# A nanobody against a hydrophobic patch with an acidic border

A surface that mixes exposed hydrocarbon with carboxylates poses an awkward chemical problem. A binder has to cover the nonpolar side chains closely enough to displace water, without burying the neighboring charges unpartnered. The site considered here, on a bacterial carrier domain-containing protein, was of this kind: a largely helical face with methionine, phenylalanine and aliphatic residues lying beside aspartates and a glutamate.

Target sequence: MRMNETSGTTHARDSMADTALRRSLAEALGLDEARVAAFDAQTPLFGALPELDSMAVATLLTDLEDRLSIIIDDDDIDMESFETFGGLHTLLARKLDAKLG

Starting nanobody (VHH): EVQLVESGGGLVQPGGSLRLSCAASGFWFLLYMMGWFRQAPGQEREFVALIGSFIGGGDYSDSARGRFTISRDNAKNTVYLQMNSLKPEDTGVYFCAANPGGASTDPADYDYWGQGTQVTVSS

Modelled complex:
């Protein structure tokens, strides 16, 4: 409620998604911050990170909903969303874009 | 709101087959372990089969192993139980259930439940 200005650029929303995702991976799941900083769009997530089991994914999504003030519905997610860092970033960017509406 | 809706039950002769379906909505289906339980009149619900989240493997009760196969279709948010070589002792109401935690055969660990579908195996 403190925000009286509108951020209208799509790169601001992409930056918000990127920042929140990296922080959530580090803070909510306890991944090493330097390791997370090195992630790129191709970095494998589910199945490749032993830290990221189904409960960890639920924790991550809940934390992201809180950080970004978005709702991630059951229809928003699929296997592709969790395969890579880029997949999850795209999901978040999409939800942030819809929230602005 | 969370919904689990079972279907596919019915009356079948011993040795027959049925395929149960459970359509899920209102929660992150992909992330949940899914289970099938059954209840005969006057009995407690008993574990039949479970399947892990994502592309998880199945596990079975001793009475189901070798005859029943659990599977999931994550694109349709649906869990299936293929029941072959049915016996009169398989008669009961079959419930679909969802658990966000690890593998469990204990009904108390499952958060969401369907209303059940009747399976009757008799001559």
């Amino acid at each position: 409620m403190r925000m009286n200005e509108t951020s209208g650029t799509t790169h601001a929303r992409d930056s918000m998604a990127d920042t929140a995702l990296r922080r959530s991976l580090a803070e909510a799941l306890g991944l090493d911050e330097a390791r997370v900083a090195a992630f790129d769009a191709q970095t494998p997530l589910f199945g490749a990170l032993p830290e990221l089991d189904s409960m960890a994914v639920a924790t991550l999504l809940t934390d992201l909903e809180d950080r970004l003030s978005i709702i991630i519905d059951d229809d928003d997610i699929d296997m592709e969303s969790f395969e890579t860092f880029g997949g999850l970033h795209t999901l978040l960017a999409r939800k942030l874009d819809a929230k602005l509406g | 709101e969370v919904q689990l809706v079972e279907s596919g039950g019915g009356l079948v002769q011993p040795g027959g087959s049925l395929r149960l379906s459970c359509a899920a909505s209102g929660f992150w289906f992909l992330l949940y372990m899914m289970g099938w339980f059954r209840q005969a009149p006057g009995q407690e619900r008993e574990f039949v089969a479970l399947i892990g989240s994502f592309i998880g493997g199945g596990d079975y009760s001793d009475s189901a192993r070798g005859r029943f196969t659990i599977s999931r279709d994550n694109a349709k948010n649906t869990v299936y139980l293929q029941m072959n070589s049915l016996k009169p002792e398989d008669t009961g109401v079959y419930f679909c259930a969802a658990n966000p935690g690890g593998a469990s055969t204990d009904p108390a660990d499952y958060d969401y439940w369907g209303q059940g579908t009747q399976v009757t195996v008799s001559s």

Every statement about binding below rests on a computed assessment of a predicted structure, and nothing was measured. Each substitution was made in the best design up to that point, called the incumbent. Residues are numbered sequentially along each chain, not by an antibody scheme.

## 1. F54Y

The F54Y substitution in CDR2 ranked far lower than the starting design. The binder's Phe54 had rested against Phe46, Ser54, Met79 and Phe82 of the target, whereas the tyrosine design could not be placed reliably. Tyrosine adds only a hydroxyl, so the likely difficulty was finding room and a hydrogen-bond partner for it in these mostly nonpolar surroundings.

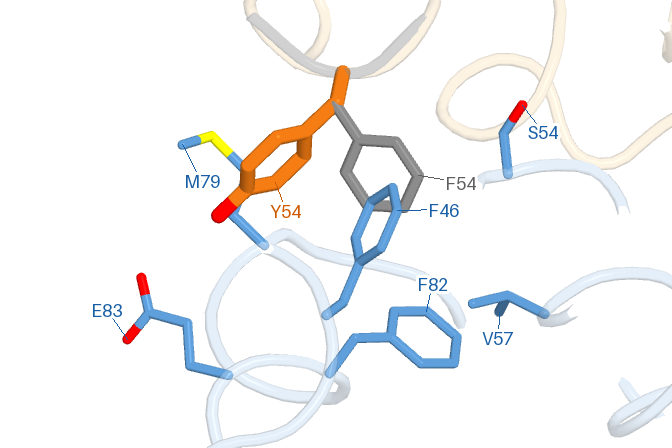
F54Y is shown with the old side chain in gray, the new one in orange, and target residues including Phe46, Met79 and Phe82 in blue. These views use one predicted model apiece and draw its polar contacts as dashes; a bond that most other predictions lack is treated as absent in the text.

## 2. W28R

In CDR1, W28R was computed to be strongly unfavorable. The binder's Trp28 had lain across target Ala58, Leu61, Glu65, Ile72, Asp74 and Ile77, and had hydrogen-bonded to the backbone of Ile72. With arginine, no dependable complex emerged. The nearby carboxylates might seem to invite a cation, but a flexible, charged side chain probably could not replace the broad indole over the aliphatic residues.

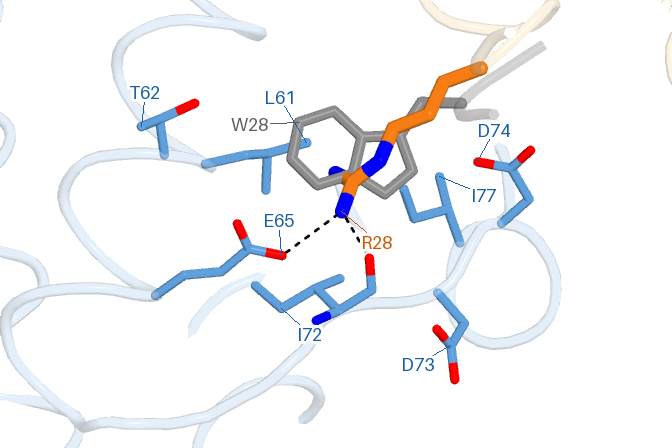
W28R is shown beside target Leu61, Glu65, Ile72, Asp74 and Ile77.

## 3. I55E

The design carrying I55E in CDR2 was predicted to bind better and became the incumbent. The binder's Ile55 had contacted target Met79, and Glu55 did the same, so the contacts did not explain the gain. Possibly the glutamate's methylenes supplied enough packing while its carboxylate was more comfortable in solvent than the isoleucine had been.

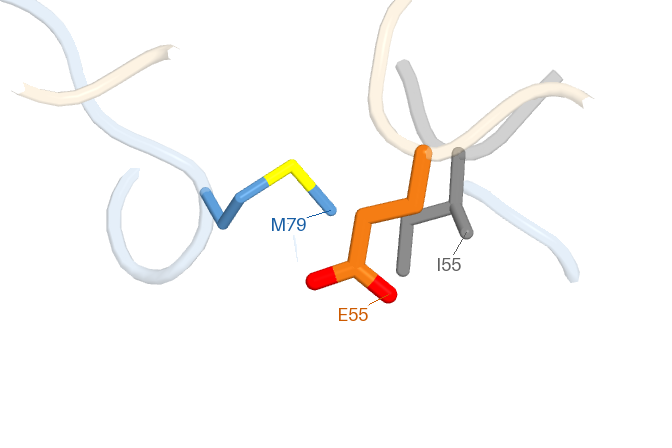
I55E is shown next to target Met79.

## 4. S53H

With S53H, also in CDR2, the design ranked far below the new incumbent. The binder's Ser53 had formed a hydrogen bond with target Ser54, and with histidine the binding arrangement became uncertain. An imidazole needs much more space than a hydroxyl, and it may have crowded the spot where this loop approached the target.

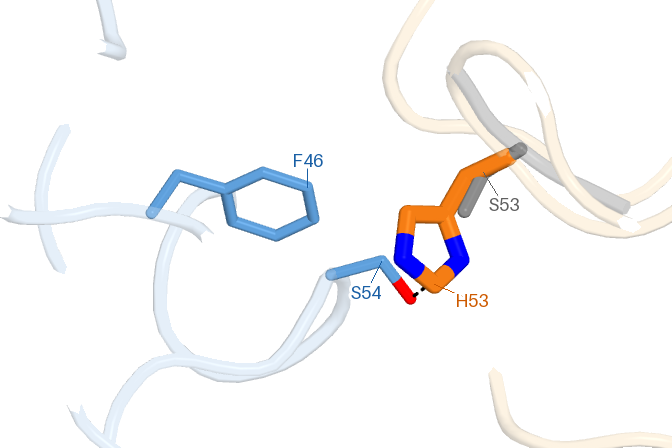
S53H is shown with target Phe46 and Ser54.

## 5. W28R

Repeated in the presence of Glu55, W28R was predicted to bind much worse. In the incumbent, the tryptophan still covered target Ala58, Leu61, Glu65, Asp74 and Ile77 and kept its hydrogen bond to the Ile72 backbone. Arginine again left the complex poorly defined. The change in CDR2 had apparently done nothing to relieve the dependence on this CDR1 ring.

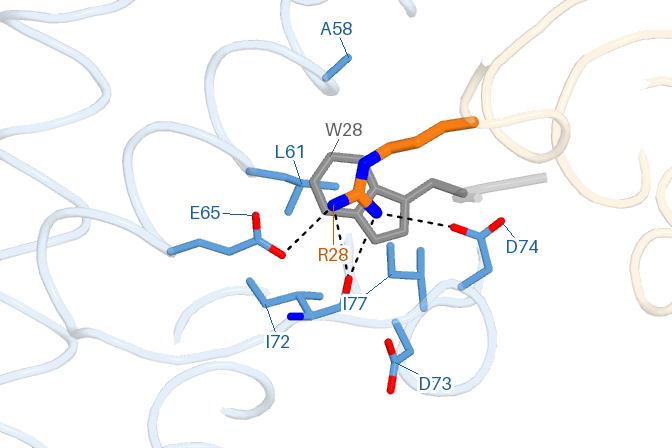
W28R is shown among target Ala58, Leu61, Glu65, Ile72, Asp74 and Ile77.

## 6. M33D

M33D, in CDR1, was computed to be favorable and was carried forward with I55E. Neither Met33 nor Asp33 of the binder made a persistent contact with the target, and the hydrogen bond from binder Ser53 to target Ser54 disappeared. The contacts therefore offered no reason for the improvement, although an indirect effect on loop conformation was conceivable. Since a design could rise without that hydrogen bond, bulk looked the better explanation for the earlier S53H result.

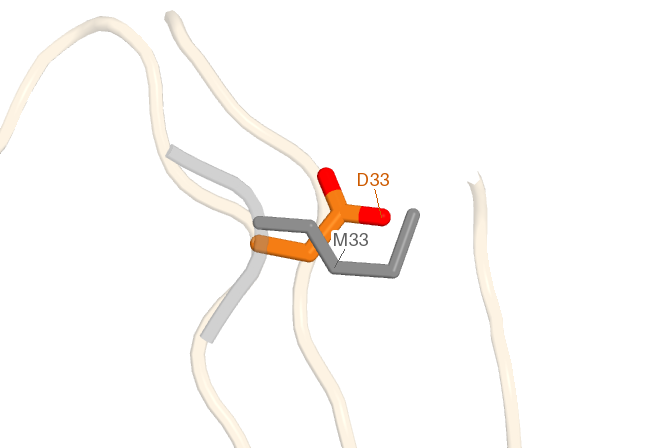
M33D is shown with no target residue near enough to be drawn.

## 7. F54S

F54S ranked far lower than the incumbent, which now held Asp33 and Glu55. The CDR2 phenyl ring had been in contact with target Phe46, Ser54, Met79 and Phe82, and the serine design had no trustworthy placement. A short polar side chain would presumably have left the target's aromatic rings and methionine uncovered.

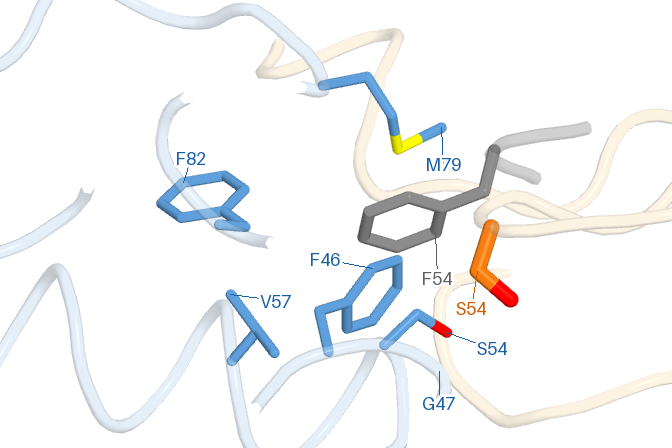
F54S is shown with target Phe46, Ser54, Val57, Met79 and Phe82.

## 8. F54T

Threonine at the same position, F54T, was computed to be highly unfavorable. No credible interface replaced the one in which the phenylalanine had met target Phe46, Ser54, Met79 and Phe82. Threonine has a methyl group that serine lacks, but it remains short and polar, and it probably could not span this cluster.

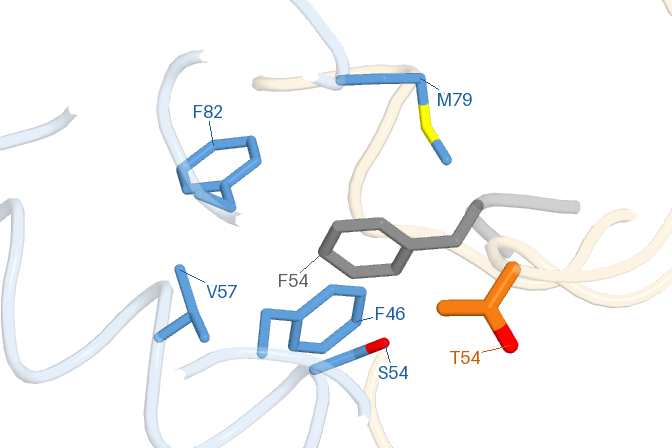
F54T is shown against target Phe46, Ser54, Val57, Met79 and Phe82.

## 9. F54Y

When F54Y was made alongside Asp33 and Glu55, the design was predicted to bind far worse than the incumbent. As before, well-defined ring contacts with target Phe46, Ser54, Met79 and Phe82 gave way to an uncertain complex. Taken with serine and threonine, this suggested that the position needed both size and a nonpolar tip, and that aromaticity alone was insufficient.

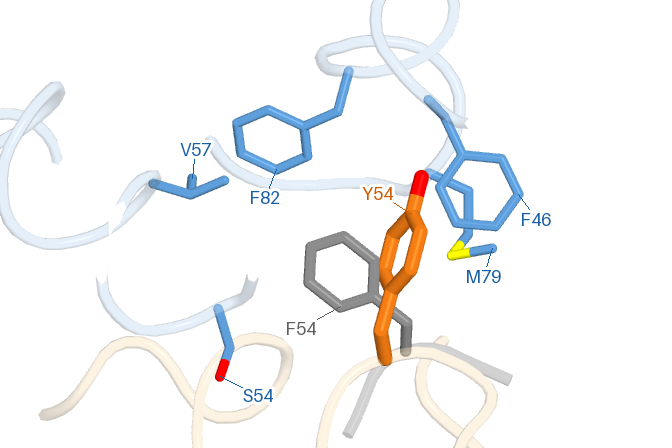
F54Y is shown near target Phe46, Ser54, Val57, Met79 and Phe82.

## 10. L31A

The CDR1 substitution L31A ranked much lower. The binder's Leu31 had leaned on Val57 and Ala58 in a target helix, and the alanine design could not be positioned with any assurance. A methyl group most likely fell short of that helical surface. Even this compact aliphatic contact appeared to matter a good deal.

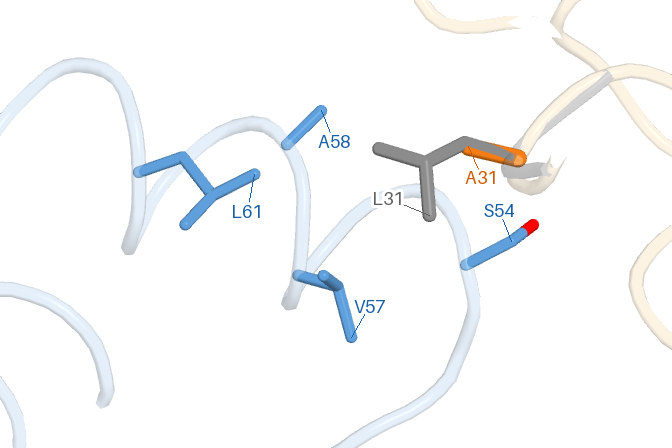
L31A is shown with the variant laid onto the earlier design's pose, beside target Ser54, Val57, Ala58 and Leu61.

## 11. W28K

W28K gave a design predicted to bind far worse. The tryptophan had bridged target Ala58, Leu61, Glu65, Asp74 and Ile77 while hydrogen-bonding to the Ile72 backbone, but lysine yielded no convincing binding mode. Lysine offers both methylenes and a hydrogen-bond donor, so what it lacked was plausibly the flat, rigid surface that holds an indole's donor in place.

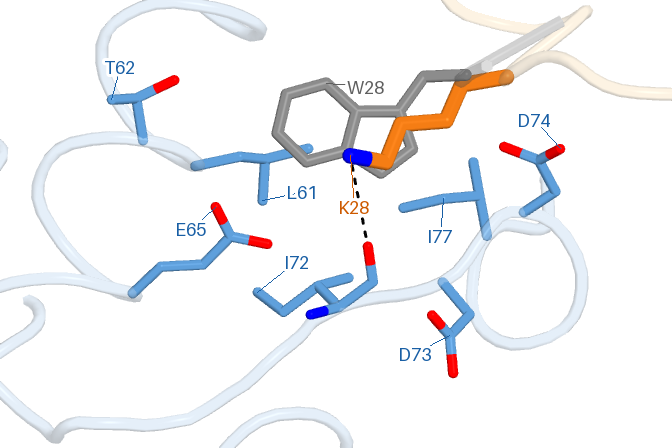
W28K is shown with target Leu61, Glu65, Ile72, Asp74 and Ile77.

## 12. W28R

W28R, now combined with Asp33 and Glu55, was once more computed to be strongly unfavorable. The indole's contacts, running from target Ala58 and Leu61 across to Ile77, had no reliable counterpart in the arginine design. The same result in each background, together with lysine, argued that positive charge near target Glu65 and Asp74 could not make up for the ring.

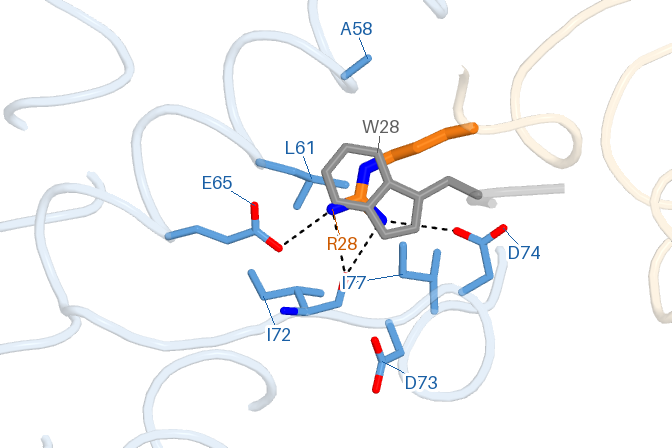
W28R is shown alongside target Ala58, Leu61, Glu65, Ile72, Asp74 and Ile77.

## 13. F27D

The F27D design, altered in CDR1, ranked far below the incumbent. The binder's Phe27 had only grazed target Asp74, yet with aspartate the nanobody's placement became doubtful. Losing so light a contact hardly accounted for the drop. The phenyl ring may have supported the loop that presented Trp28, and a new carboxylate may also have been repelled by target Asp74.

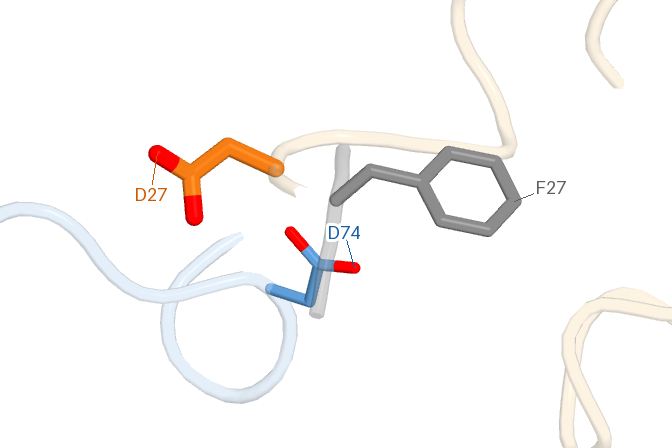
F27D is shown next to target Asp74.

## 14. F54I

Isoleucine in CDR2, F54I, was predicted to bind much worse. Here the complex remained interpretable: binder Ile54 still reached target Phe46 and Met79 but had lost the phenylalanine's contacts with Ser54 and Phe82. The hydrogen bond between binder Ser53 and target Ser54 returned without rescuing the design. Hydrophobicity thus seemed enough to preserve a binding mode, while the ring's length and flatness were probably needed to fill the site.

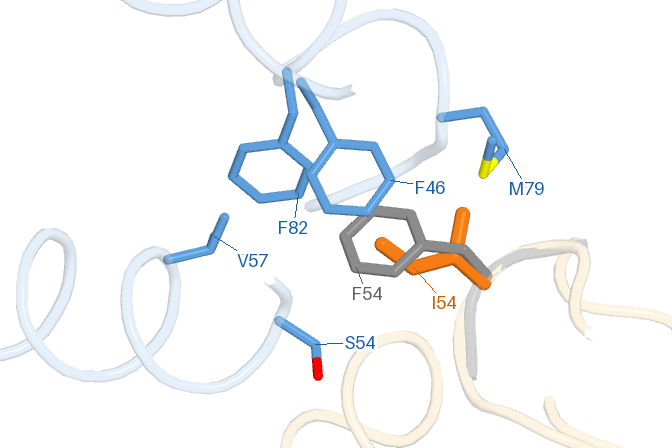
F54I is shown among target Phe46, Ser54, Val57, Met79 and Phe82.

## 15. P100L

P100L, in CDR3, ranked higher and joined M33D and I55E in the incumbent. The binder's Pro100 had merely brushed target Ser54 and Met55, whereas Leu100 settled against both and extended to Ala58. The hydrogen bond from binder Ser53 to target Ser54 was also regained. The longer aliphatic side chain probably covered more of the helix that binder Leu31 already engaged, though releasing proline's backbone constraint could have contributed.

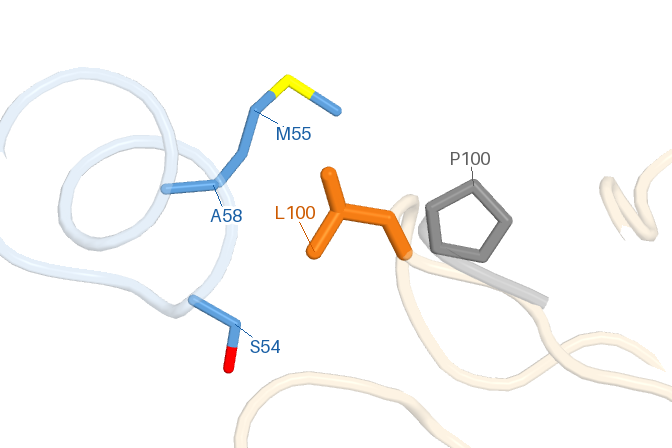
P100L is shown with target Ser54, Met55 and Ala58.

## 16. L30V

Against this incumbent, L30V in CDR1 was computed to be very unfavorable. The binder's Leu30 had contacted target Ile77, Asp78, Met79 and Phe82, and Val30 retained only Ile77. Valine is also nonpolar, but it is a carbon shorter and branches nearer the backbone. The penalty most likely came from lost reach, particularly toward Met79 and Phe82, the target residues that Leu30 had shared with binder Phe54.

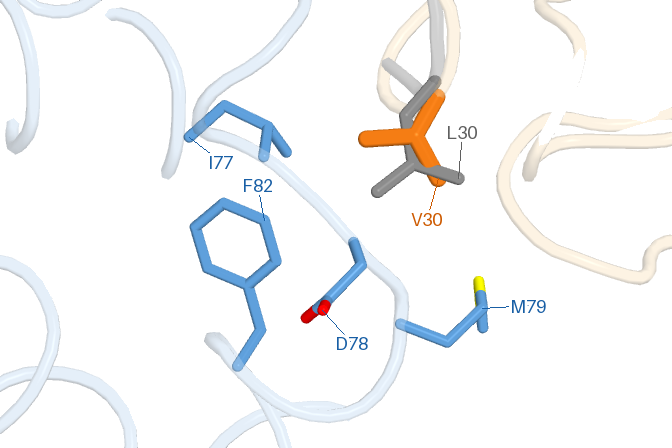
L30V is shown beside target Ile77, Asp78, Met79 and Phe82.

## 17. F27Y

F27Y in CDR1 ranked lower, and the incumbent stood. Like the phenylalanine, binder Tyr27 made only glancing contact with target Asp74. However, the backbone hydrogen bond to Asp74 moved from binder Gly26 to binder Phe29, suggesting that the loop had shifted. The penalty was milder than with aspartate, consistent with a ring that helped shape CDR1 and did so best without a polar group.

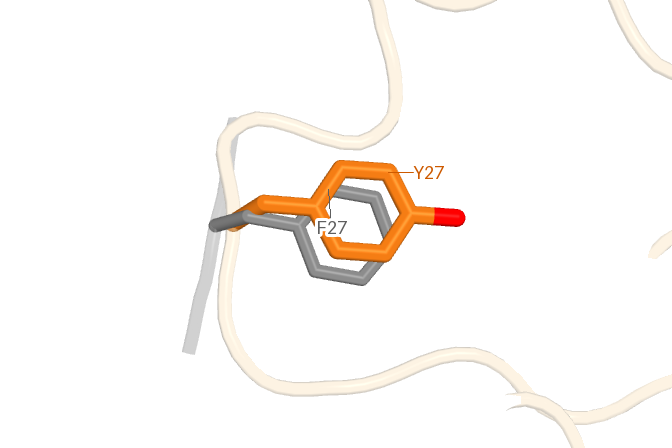
F27Y is shown with no target residue close enough to appear.

## The final design

The best design overall came from the P100L step and carried M33D, I55E and P100L. It was predicted to bind far better than the start, and its interface was modelled with confidence.

Final sequence: EVQLVESGGGLVQPGGSLRLSCAASGFWFLLYDMGWFRQAPGQEREFVALIGSFEGGGDYSDSARGRFTISRDNAKNTVYLQMNSLKPEDTGVYFCAANLGGASTDPADYDYWGQGTQVTVSS

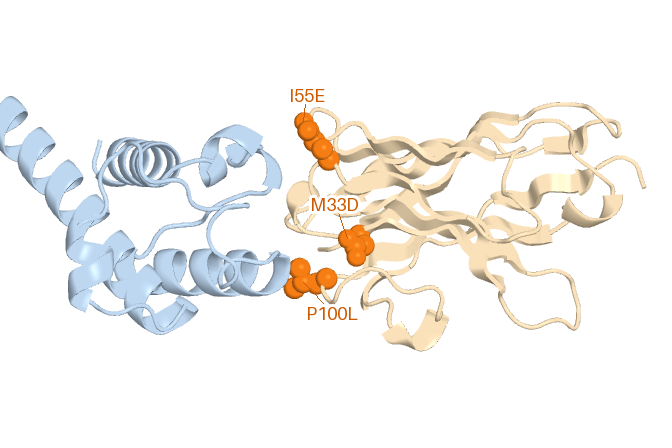
The whole final complex is shown with the target in pale blue, the binder in pale orange, and the side chains that differ from the start as orange spheres.

## What the predictions favored

The predictions favored large, closely fitted nonpolar side chains at the center of the interface. Binder position 28 called for tryptophan, which covered the surface around target Leu61 and Ile77 and hydrogen-bonded to the Ile72 backbone. Binder position 54 called for phenylalanine against target Phe46, Met79 and Phe82. Leucines completed the cover, with Leu30 reaching target Met79 and Phe82, Leu31 meeting target Val57 and Ala58, and Leu100 lying along target Ser54, Met55 and Ala58.

Around this core, the binder's Gly26 backbone hydrogen-bonded to target Asp74, while its Ser53 and the backbone of Leu31 did so to target Ser54. Serine was preferred to histidine at binder position 53, and phenylalanine to tyrosine or aspartate at 27. Acidic residues were favored at binder positions 33 and 55, for reasons the contacts left open.

In the binder, the predictions argued against trading Trp28 for a cation, putting a hydroxyl-bearing or beta-branched residue at 54, and shortening Leu30 or Leu31. Despite the target's many carboxylates, its computed preference was above all for side chains with the shape and reach to cover its hydrophobic surface.